# Mutating a minibinder against a ferritin/DPS domain protein

The surface covered by this binder, on a ferritin/DPS domain-containing protein, included a hydrophobic patch on the short N-terminal helix and an extended loop from much later in the chain. The binder had 86 residues in three helices. All structures and binding outcomes here were computed predictions, not measurements.

Target sequence: MKFSDFLKTSEEGKANKVDRFIGECLMSVTYMHSAHFGVTGPGSYAKHKALEEFYLEMQELVDNFTETNIGITGRYQPKLVVRKEISEIAYLQELTQMASEIYNDVDSSLQSVLDDIKALCFKTIYKLTQLA

Starting binder: SLKAQVRFIHAELQYLYPIVEREGRKLMRIVKSPADKAEARADLDAFMRDLDEAIRLAEKILAARRPDEDDVDRFFEVANRIAANQ

Predicted complex (target, then binder):
Amino acid sequence: MKFSDFLKTSEEGKANKVDRFIGECLMSVTYMHSAHFGVTGPGSYAKHKALEEFYLEMQELVDNFTETNIGITGRYQPKLVVRKEISEIAYLQELTQMASEIYNDVDSSLQSVLDDIKALCFKTIYKLTQLA
Amino acid sequence: SLKAQVRFIHAELQYLYPIVEREGRKLMRIVKSPADKAEARADLDAFMRDLDEAIRLAEKILAARRPDEDDVDRFFEVANRIAANQ
Repeated sequence: MKFSDFLKTSEEGKANKVDRFIGECLMSVTYMHSAHFGVTGPGSYAKHKALEEFYLEMQELVDNFTETNIGITGRYQPKLVVRKEISEIAYLQELTQMASEIYNDVDSSLQSVLDDIKALCFKTIYKLTQLA
Repeated sequence: SLKAQVRFIHAELQYLYPIVEREGRKLMRIVKSPADKAEARADLDAFMRDLDEAIRLAEKILAARRPDEDDVDRFFEVANRIAANQ
């Protein structure tokens, strides 16, 4: 067994994935806010509004998730996450995948917030792909 | 800024270092066969070398008035590898 595989599946590895997910959610707020300013052309008003609704709602959800997690575990190791050269759709999809990966490793109160985060991501994907 | 990013990651690596040492000791107690121990030891040693190098580069970058761009590039390469292995 490789050490890196052991580390990833340990209690520390599980906690690290939660910390990284939080960092990704925080980065997504900034990422989509920045993208919101840059939209132009046909359909840009709908995209502009969809991105705005996303980062406003995600900011509240990540605060709730993070504060609840700290209240349960007493742990928070901040992760620096920087994203570039990724599409909005791809990032939303990655967030849902990361939420699914940690889902069974967290308390049911956190699972409830993960459900809301995933729903927001899928709703935003709908707005970005079907409305224009 | 560059130095703010490096300082942040440096703190993450310092936090991680004793954890990797502890988890490495746990794994060495669990694996039984000589082949499994050799594999685990080699991978742990590689992980620790990356930690040592990234920490050293972070400290060098933070201390420099004008950090060497090759050091910066190497730092982020190694830091990204460490992150991918956790």

Initially, binder helices 1 and 2 enclosed target Phe3, Phe6 and Leu7, while the early turns of helix 1 lay along the loop around target Leu80. Each mutant was built on the best design so far, which I call the parent sequence. Target residues are labelled as such, and all others belong to the binder.

## The N-terminal patch and the long loop

Gln5 to Glu in helix 1, with Ala40 to Ser and Leu44 to Asn in helix 2, was expected to weaken the complex. Ser40 gained a hydrogen bond to the backbone of target Met1, but Glu39 lost its own. Asn44 still touched target Phe3, though a small amide may have covered that ring less well than leucine.

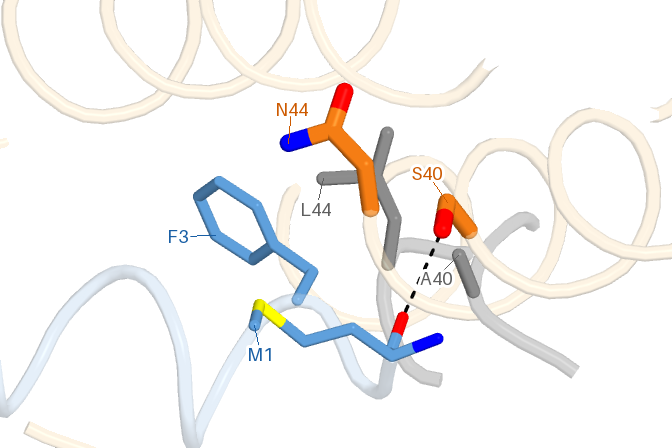
Ala40 to Ser and Leu44 to Asn near target Met1 and Phe3, with old side chains gray, new ones orange and target residues blue. Only one of the repeated predictions is pictured each time, with dashes for its possible hydrogen bonds; the discussion ignores those that don't recur across predictions.

With Gln5 to Tyr, Val20 to Leu, Lys26 to Tyr and Ala83 to Ile on the binder, predicted binding fell far below the parent sequence. Val20 and Lys26 in helix 1 had rested against target Phe3 and Phe6. Extra bulk may have crowded the interface, but no reliable pose emerged to check that.

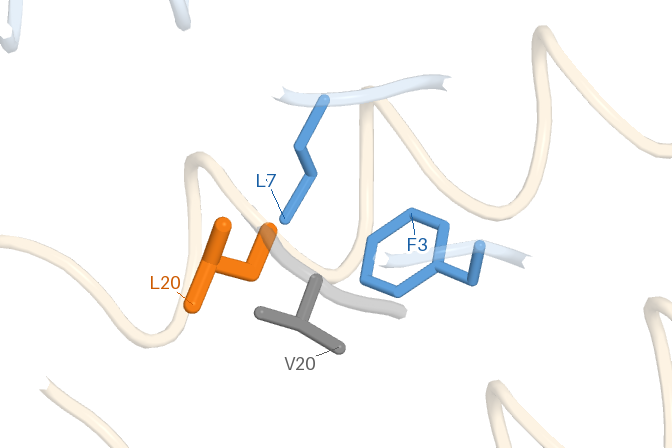
Val20 to Leu beside target Phe3 and Leu7.

The mutant with Ile9 to Val, Tyr15 to Arg and Glu39 to Asp was modelled to bind far worse. Its placement was uncertain. Tyr15 had hydrogen-bonded to target Arg75, where arginine might have been repelled, and the shorter Val9 and Asp39 might have fallen short of target Leu80 and Met1.

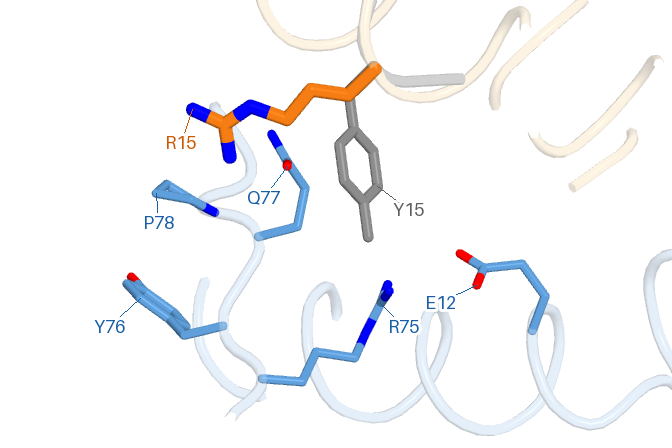
Tyr15 to Arg, laid onto the parent pose, near target Arg75 and Gln77.

Arg22 to Gln, Phe47 to Asn and Gln86 to Leu were expected to weaken the complex greatly. In helix 2, Phe47 had covered target Phe3 and Leu7, whereas Asn47 only grazed the former. The terminal Leu86 reached target Leu7, but its neighbours Ala84 and Asn85 lost their contacts, and Glu23 ended up near the like charge of target Glu12. Any of these could have contributed.

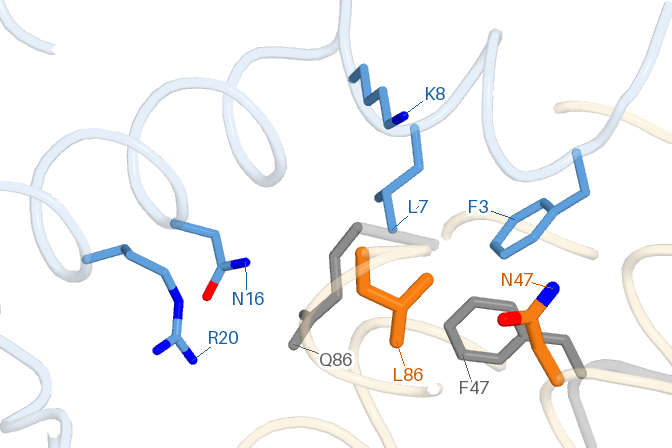
Gln86 to Leu and Phe47 to Asn with target Phe3, Leu7 and Asn16.

## Helix 1 and the flanking helices

Ala4 to Leu, Gln5 to Ile and Glu12 to Gln, all in helix 1, raised predicted binding over the parent sequence. The pose shifted. Leu4 met target His33 and Ser34, where alanine had made no lasting contact, and position 5 left target Leu80 for target Tyr31 and Ser34. Phe8 moved from the loop onto the same target helix, while Gln12 gave up a backbone hydrogen bond to target Leu80. The added nonpolar surface plausibly favored helix-against-helix packing. All three mutations were carried forward.

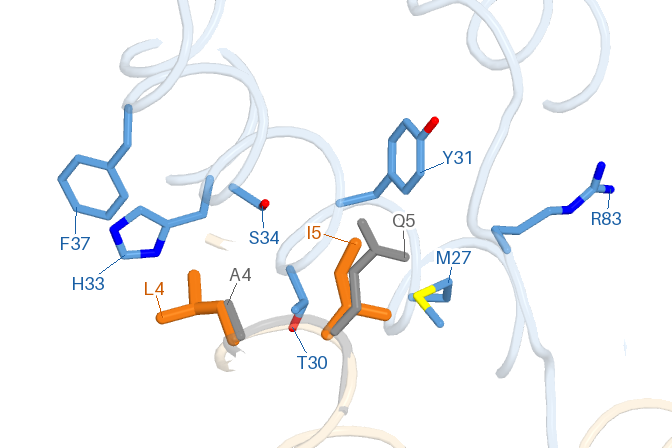
Gln5 to Ile and Ala4 to Leu near target Tyr31, His33 and Ser34, with the old binder laid onto the new pose.

The mutant combining Phe8 to Leu, Tyr15 to Met, Phe76 to Ile and Asn85 to Ile was predicted to bind much worse. Leu8 no longer reached target Leu26, and Ile76 in helix 3 lost target Val82. New contacts elsewhere, including Ile85 against target Ser4, apparently did not make up for the reach of the aromatic rings.

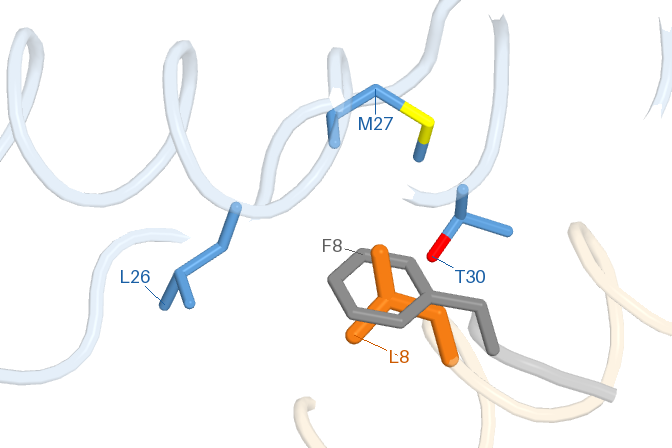
Phe8 to Leu beside target Leu26, Met27 and Thr30.

Phe8 to Leu, Gln12 to Arg, Asp43 to Leu and Phe47 to Tyr were expected to weaken the complex severely. There was no dependable pose. Asp43 in helix 2 had hydrogen-bonded to the backbone of target Phe3 and Ser4, and to that serine's side chain. A carboxylate suits the exposed amides at the start of a helix, and leucine could not have supplied those bonds.

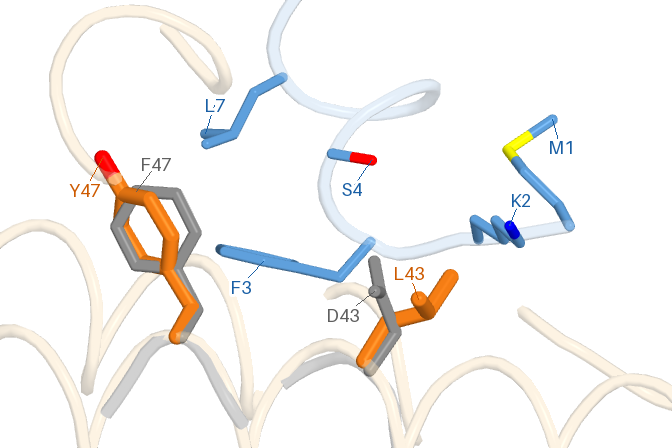
Asp43 to Leu and Phe47 to Tyr, laid onto the parent pose, near target Phe3, Ser4 and Leu7.

With Leu13 to Ile, Gly24 to Ala, Asn80 to Glu and Asn85 to Ser, predicted binding stayed about level. In helix 1, Ile13 and Ala24 made fuller contact with target Leu80 and Phe3, while Ser1 lost a hydrogen bond to target Ser34. The two helix 3 positions kept their partners. The parent sequence was retained.

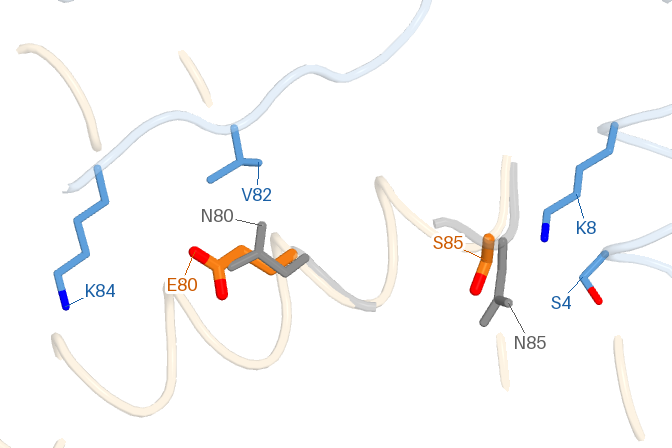
Asn85 to Ser and Asn80 to Glu with target Ser4, Lys8 and Val82.

The mutant with Tyr15 to Leu, Glu23 to Leu, Glu39 to Lys and Phe76 to Leu was modelled to bind far worse. It could not be placed with confidence. Glu39 had lain against target Lys2, so reversing its charge may have hurt, as may removing the rings that met target Pro78 and Val82.

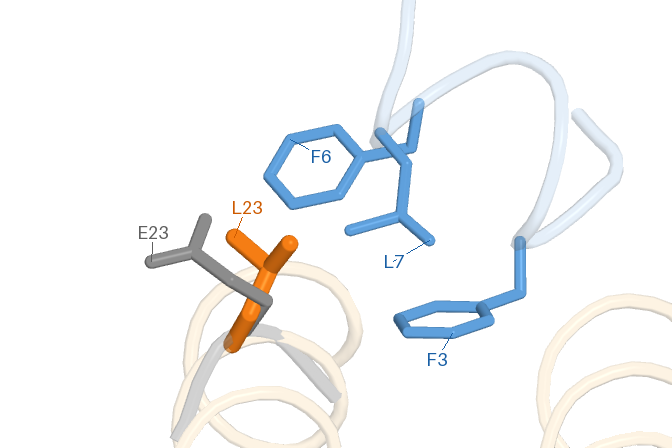
Glu23 to Leu, laid onto the parent pose, beside target Phe3, Phe6 and Leu7.

Ile5 to Ala, Phe8 to Leu and Asn85 to Asp were expected to leave the complex much weaker. The pose was again unreliable, but shrinking positions 5 and 8 probably removed packing along the target helix from Leu26 to Ser34. Every mutant containing Leu8 fared badly, although none tested it alone.

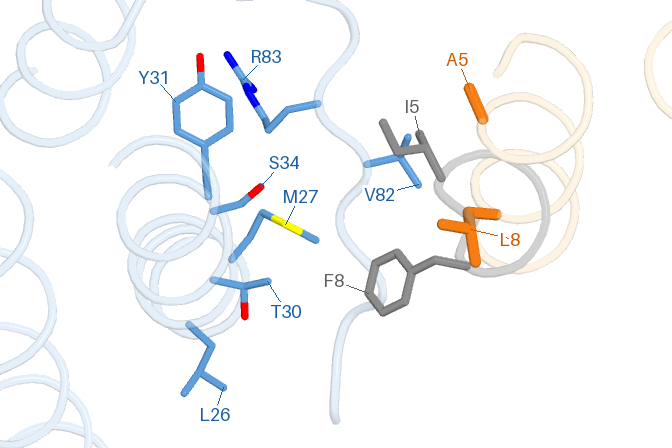
Phe8 to Leu and Ile5 to Ala near target Leu26, Thr30, Tyr31 and Ser34.

## Around target Phe3, Phe6 and Leu7

Glu23 to Gln, Ile82 to His and Ala84 to Gln lowered predicted binding relative to the parent sequence. All three kept their partners, including target Phe3 and Leu7 for Gln23, so the local contacts explained little. Farther away, Glu39 and Asp43 lost hydrogen bonds to target Met1 and Ser4.

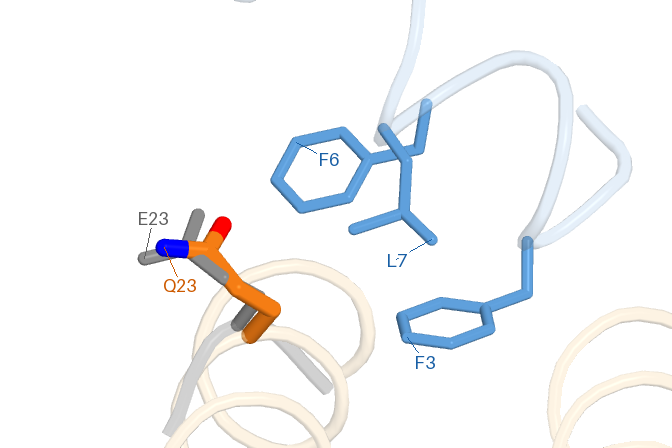
Glu23 to Gln beside target Phe3, Phe6 and Leu7.

The mutant with Ile19 to Lys, Lys26 to Leu and Phe47 to Ala was predicted to bind about as well as the parent sequence, and was not kept. It shed packing against target Phe3, Phe6 and Leu7, so the contacts did not account for the tie. The result suggested that the Phe47 ring was dispensable, and that losing it was not enough to explain the earlier Asn47 mutant.

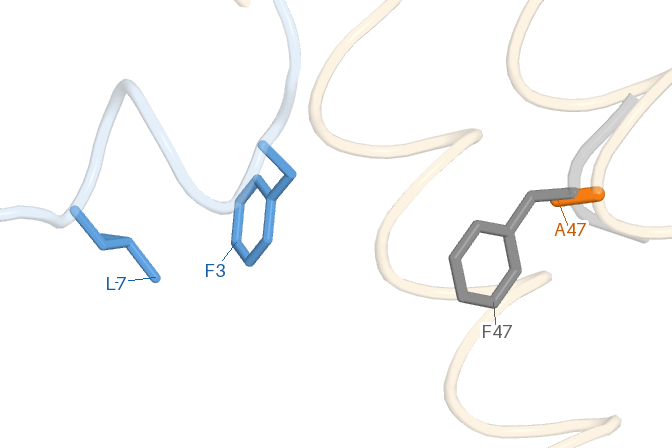
Phe47 to Ala beside target Phe3 and Leu7.

Leu4 to Gln, Ile19 to Leu, Glu23 to Gln and Gln86 to Lys were expected to weaken the complex sharply. Position 4 traded target His33 and Ser34 for target Phe37. Lys86 kept the backbone hydrogen bond to target Leu80 but brought a positive charge near target Arg20. Poorer packing and repulsion were both plausible causes.

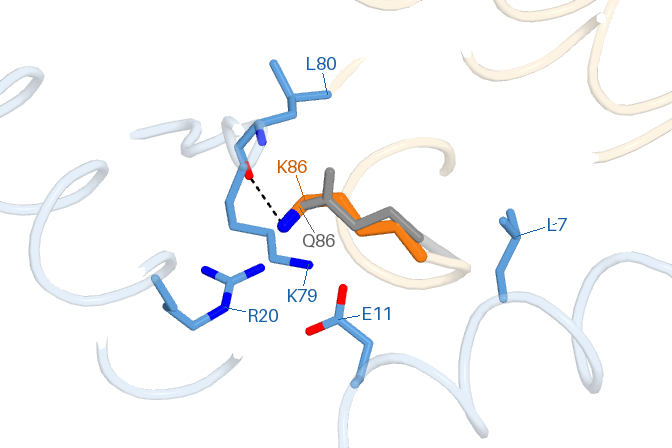
Gln86 to Lys near target Arg20, Lys79 and Leu80.

## Helix 3 and the target helix from Arg20 to Ser34

With Phe8 to His, Glu23 to Gln, Leu44 to His and Ala83 to Glu, predicted binding went up. His8 preserved the ring packing and added a hydrogen bond to target Thr30. Gln23 bonded to target Ser10, and His44 stayed against target Phe3. Where Ala83 had touched only target Leu80, Glu83 also formed a salt bridge with target Arg20 and a backbone hydrogen bond to target Val82, despite the nearby target Glu24. Adding polar bonds while keeping these positions packed probably helped, though no single mutation could be credited. All four entered the parent sequence.

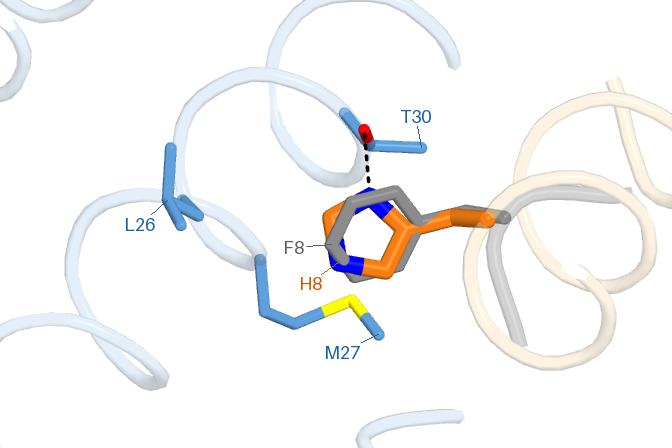
Phe8 to His beside target Leu26, Met27 and Thr30.

The mutant with Ile5 to Gln, His8 to Phe, Gln12 to Glu and Glu83 to Ala was modelled to bind far worse. These returns to the starting residues removed packing on target Tyr31, the bond to target Thr30, the salt bridge to target Arg20, and backbone bonds from positions 12 and 83 to the target loop. That supported their value as a group.

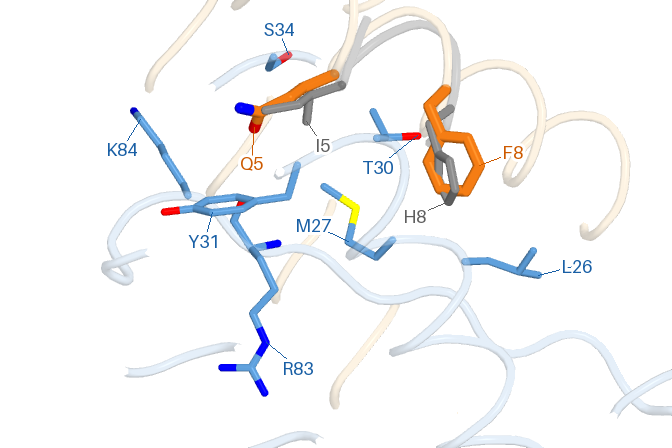
His8 to Phe and Ile5 to Gln near target Thr30, Tyr31 and Ser34.

## The binder's C-terminus and the N-terminal patch

Phe47 to Met, Ile82 to Leu and Gln86 to Phe were expected to strengthen the complex. Flexible Met47 kept target Phe3 and Leu7 and added target Ser4. Position 86 left the target loop to rest on target Leu7, while Leu82 only brushed target Leu80. Gln23 also gained a hydrogen bond to target Glu12. Better coverage of the hydrophobic patch may have outweighed the lost loop contacts. All three mutations were kept.

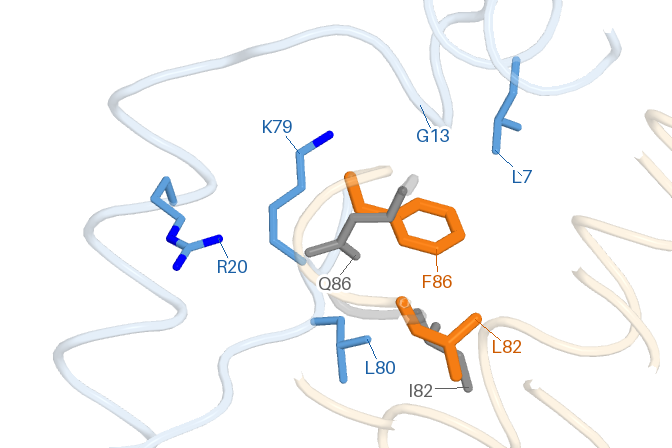
Gln86 to Phe and Ile82 to Leu with target Leu7, Lys79 and Leu80.

Gln23 to Glu, His44 to Leu and Leu82 to Val sent predicted binding far below the parent sequence. Glu23 lost contact with target Phe6 and the bond to target Glu12, which it may have repelled. Leu44 and Val82 packed against target Phe3 and Leu80, but Glu83 lost its salt bridge.

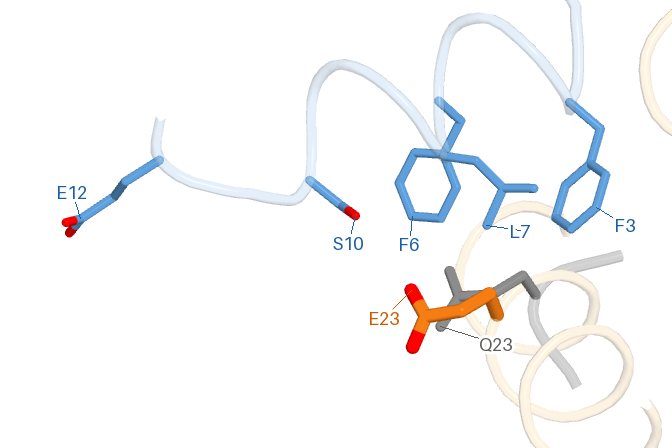
Gln23 to Glu near target Phe6, Ser10 and Glu12.

The mutant with Ile5 to Trp, Glu83 to Leu and Phe86 to Val was predicted to bind much worse. Without a trustworthy pose, the reasons remained guesses. Leucine could not pair with the charge of target Arg20, valine offered target Leu7 less surface, and tryptophan may have been too large beside target Tyr31.

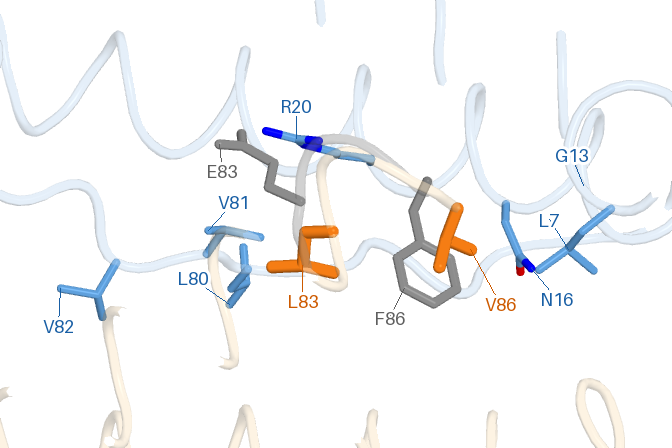
Glu83 to Leu and Phe86 to Val near target Leu7, Arg20 and Val82.

## What this target wants from a binder

The best design was the mutant that introduced Met47, Leu82 and Phe86, and it was predicted to bind far better than the start. It also carried Leu4, Ile5, His8, Gln12, Gln23, His44 and Glu83, and its interface was modelled with confidence.

Final binder: SLKLIVRHIHAQLQYLYPIVERQGRKLMRIVKSPADKAEARADHDAMMRDLDEAIRLAEKILAARRPDEDDVDRFFEVANRLEANF

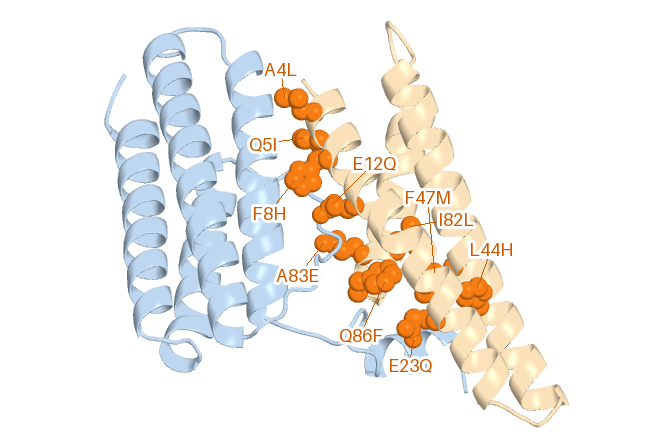
The final complex, with the target pale blue, the binder pale orange and side chains that differ from the start as orange spheres.

Because mutations always came in groups, the preferences at single positions were inferences. Along the target helix from Leu26 to Phe37, the predictions favored medium-sized aliphatic residues at binder positions 4 and 5, and a ring able to hydrogen-bond at 8. Along the loop, they favored Gln12, aromatic residues at 15 and 76, and a glutamate at 83 that also reached target Arg20. At the N-terminal patch, they favored nonpolar cover from Leu27, Met47 and Phe86, alongside His44 and hydrogen bonds from Glu39 and Asp43. Gln23 was favored only in the later designs, and position 47 tolerated alanine in one combination.

The predictions argued against combinations that put leucine at 8, a tiny, polar or very bulky residue at 5, or a nonpolar residue in place of Asp43 or Glu83. They also disfavored those that added positive charge near target Lys2, Arg20 or Arg75.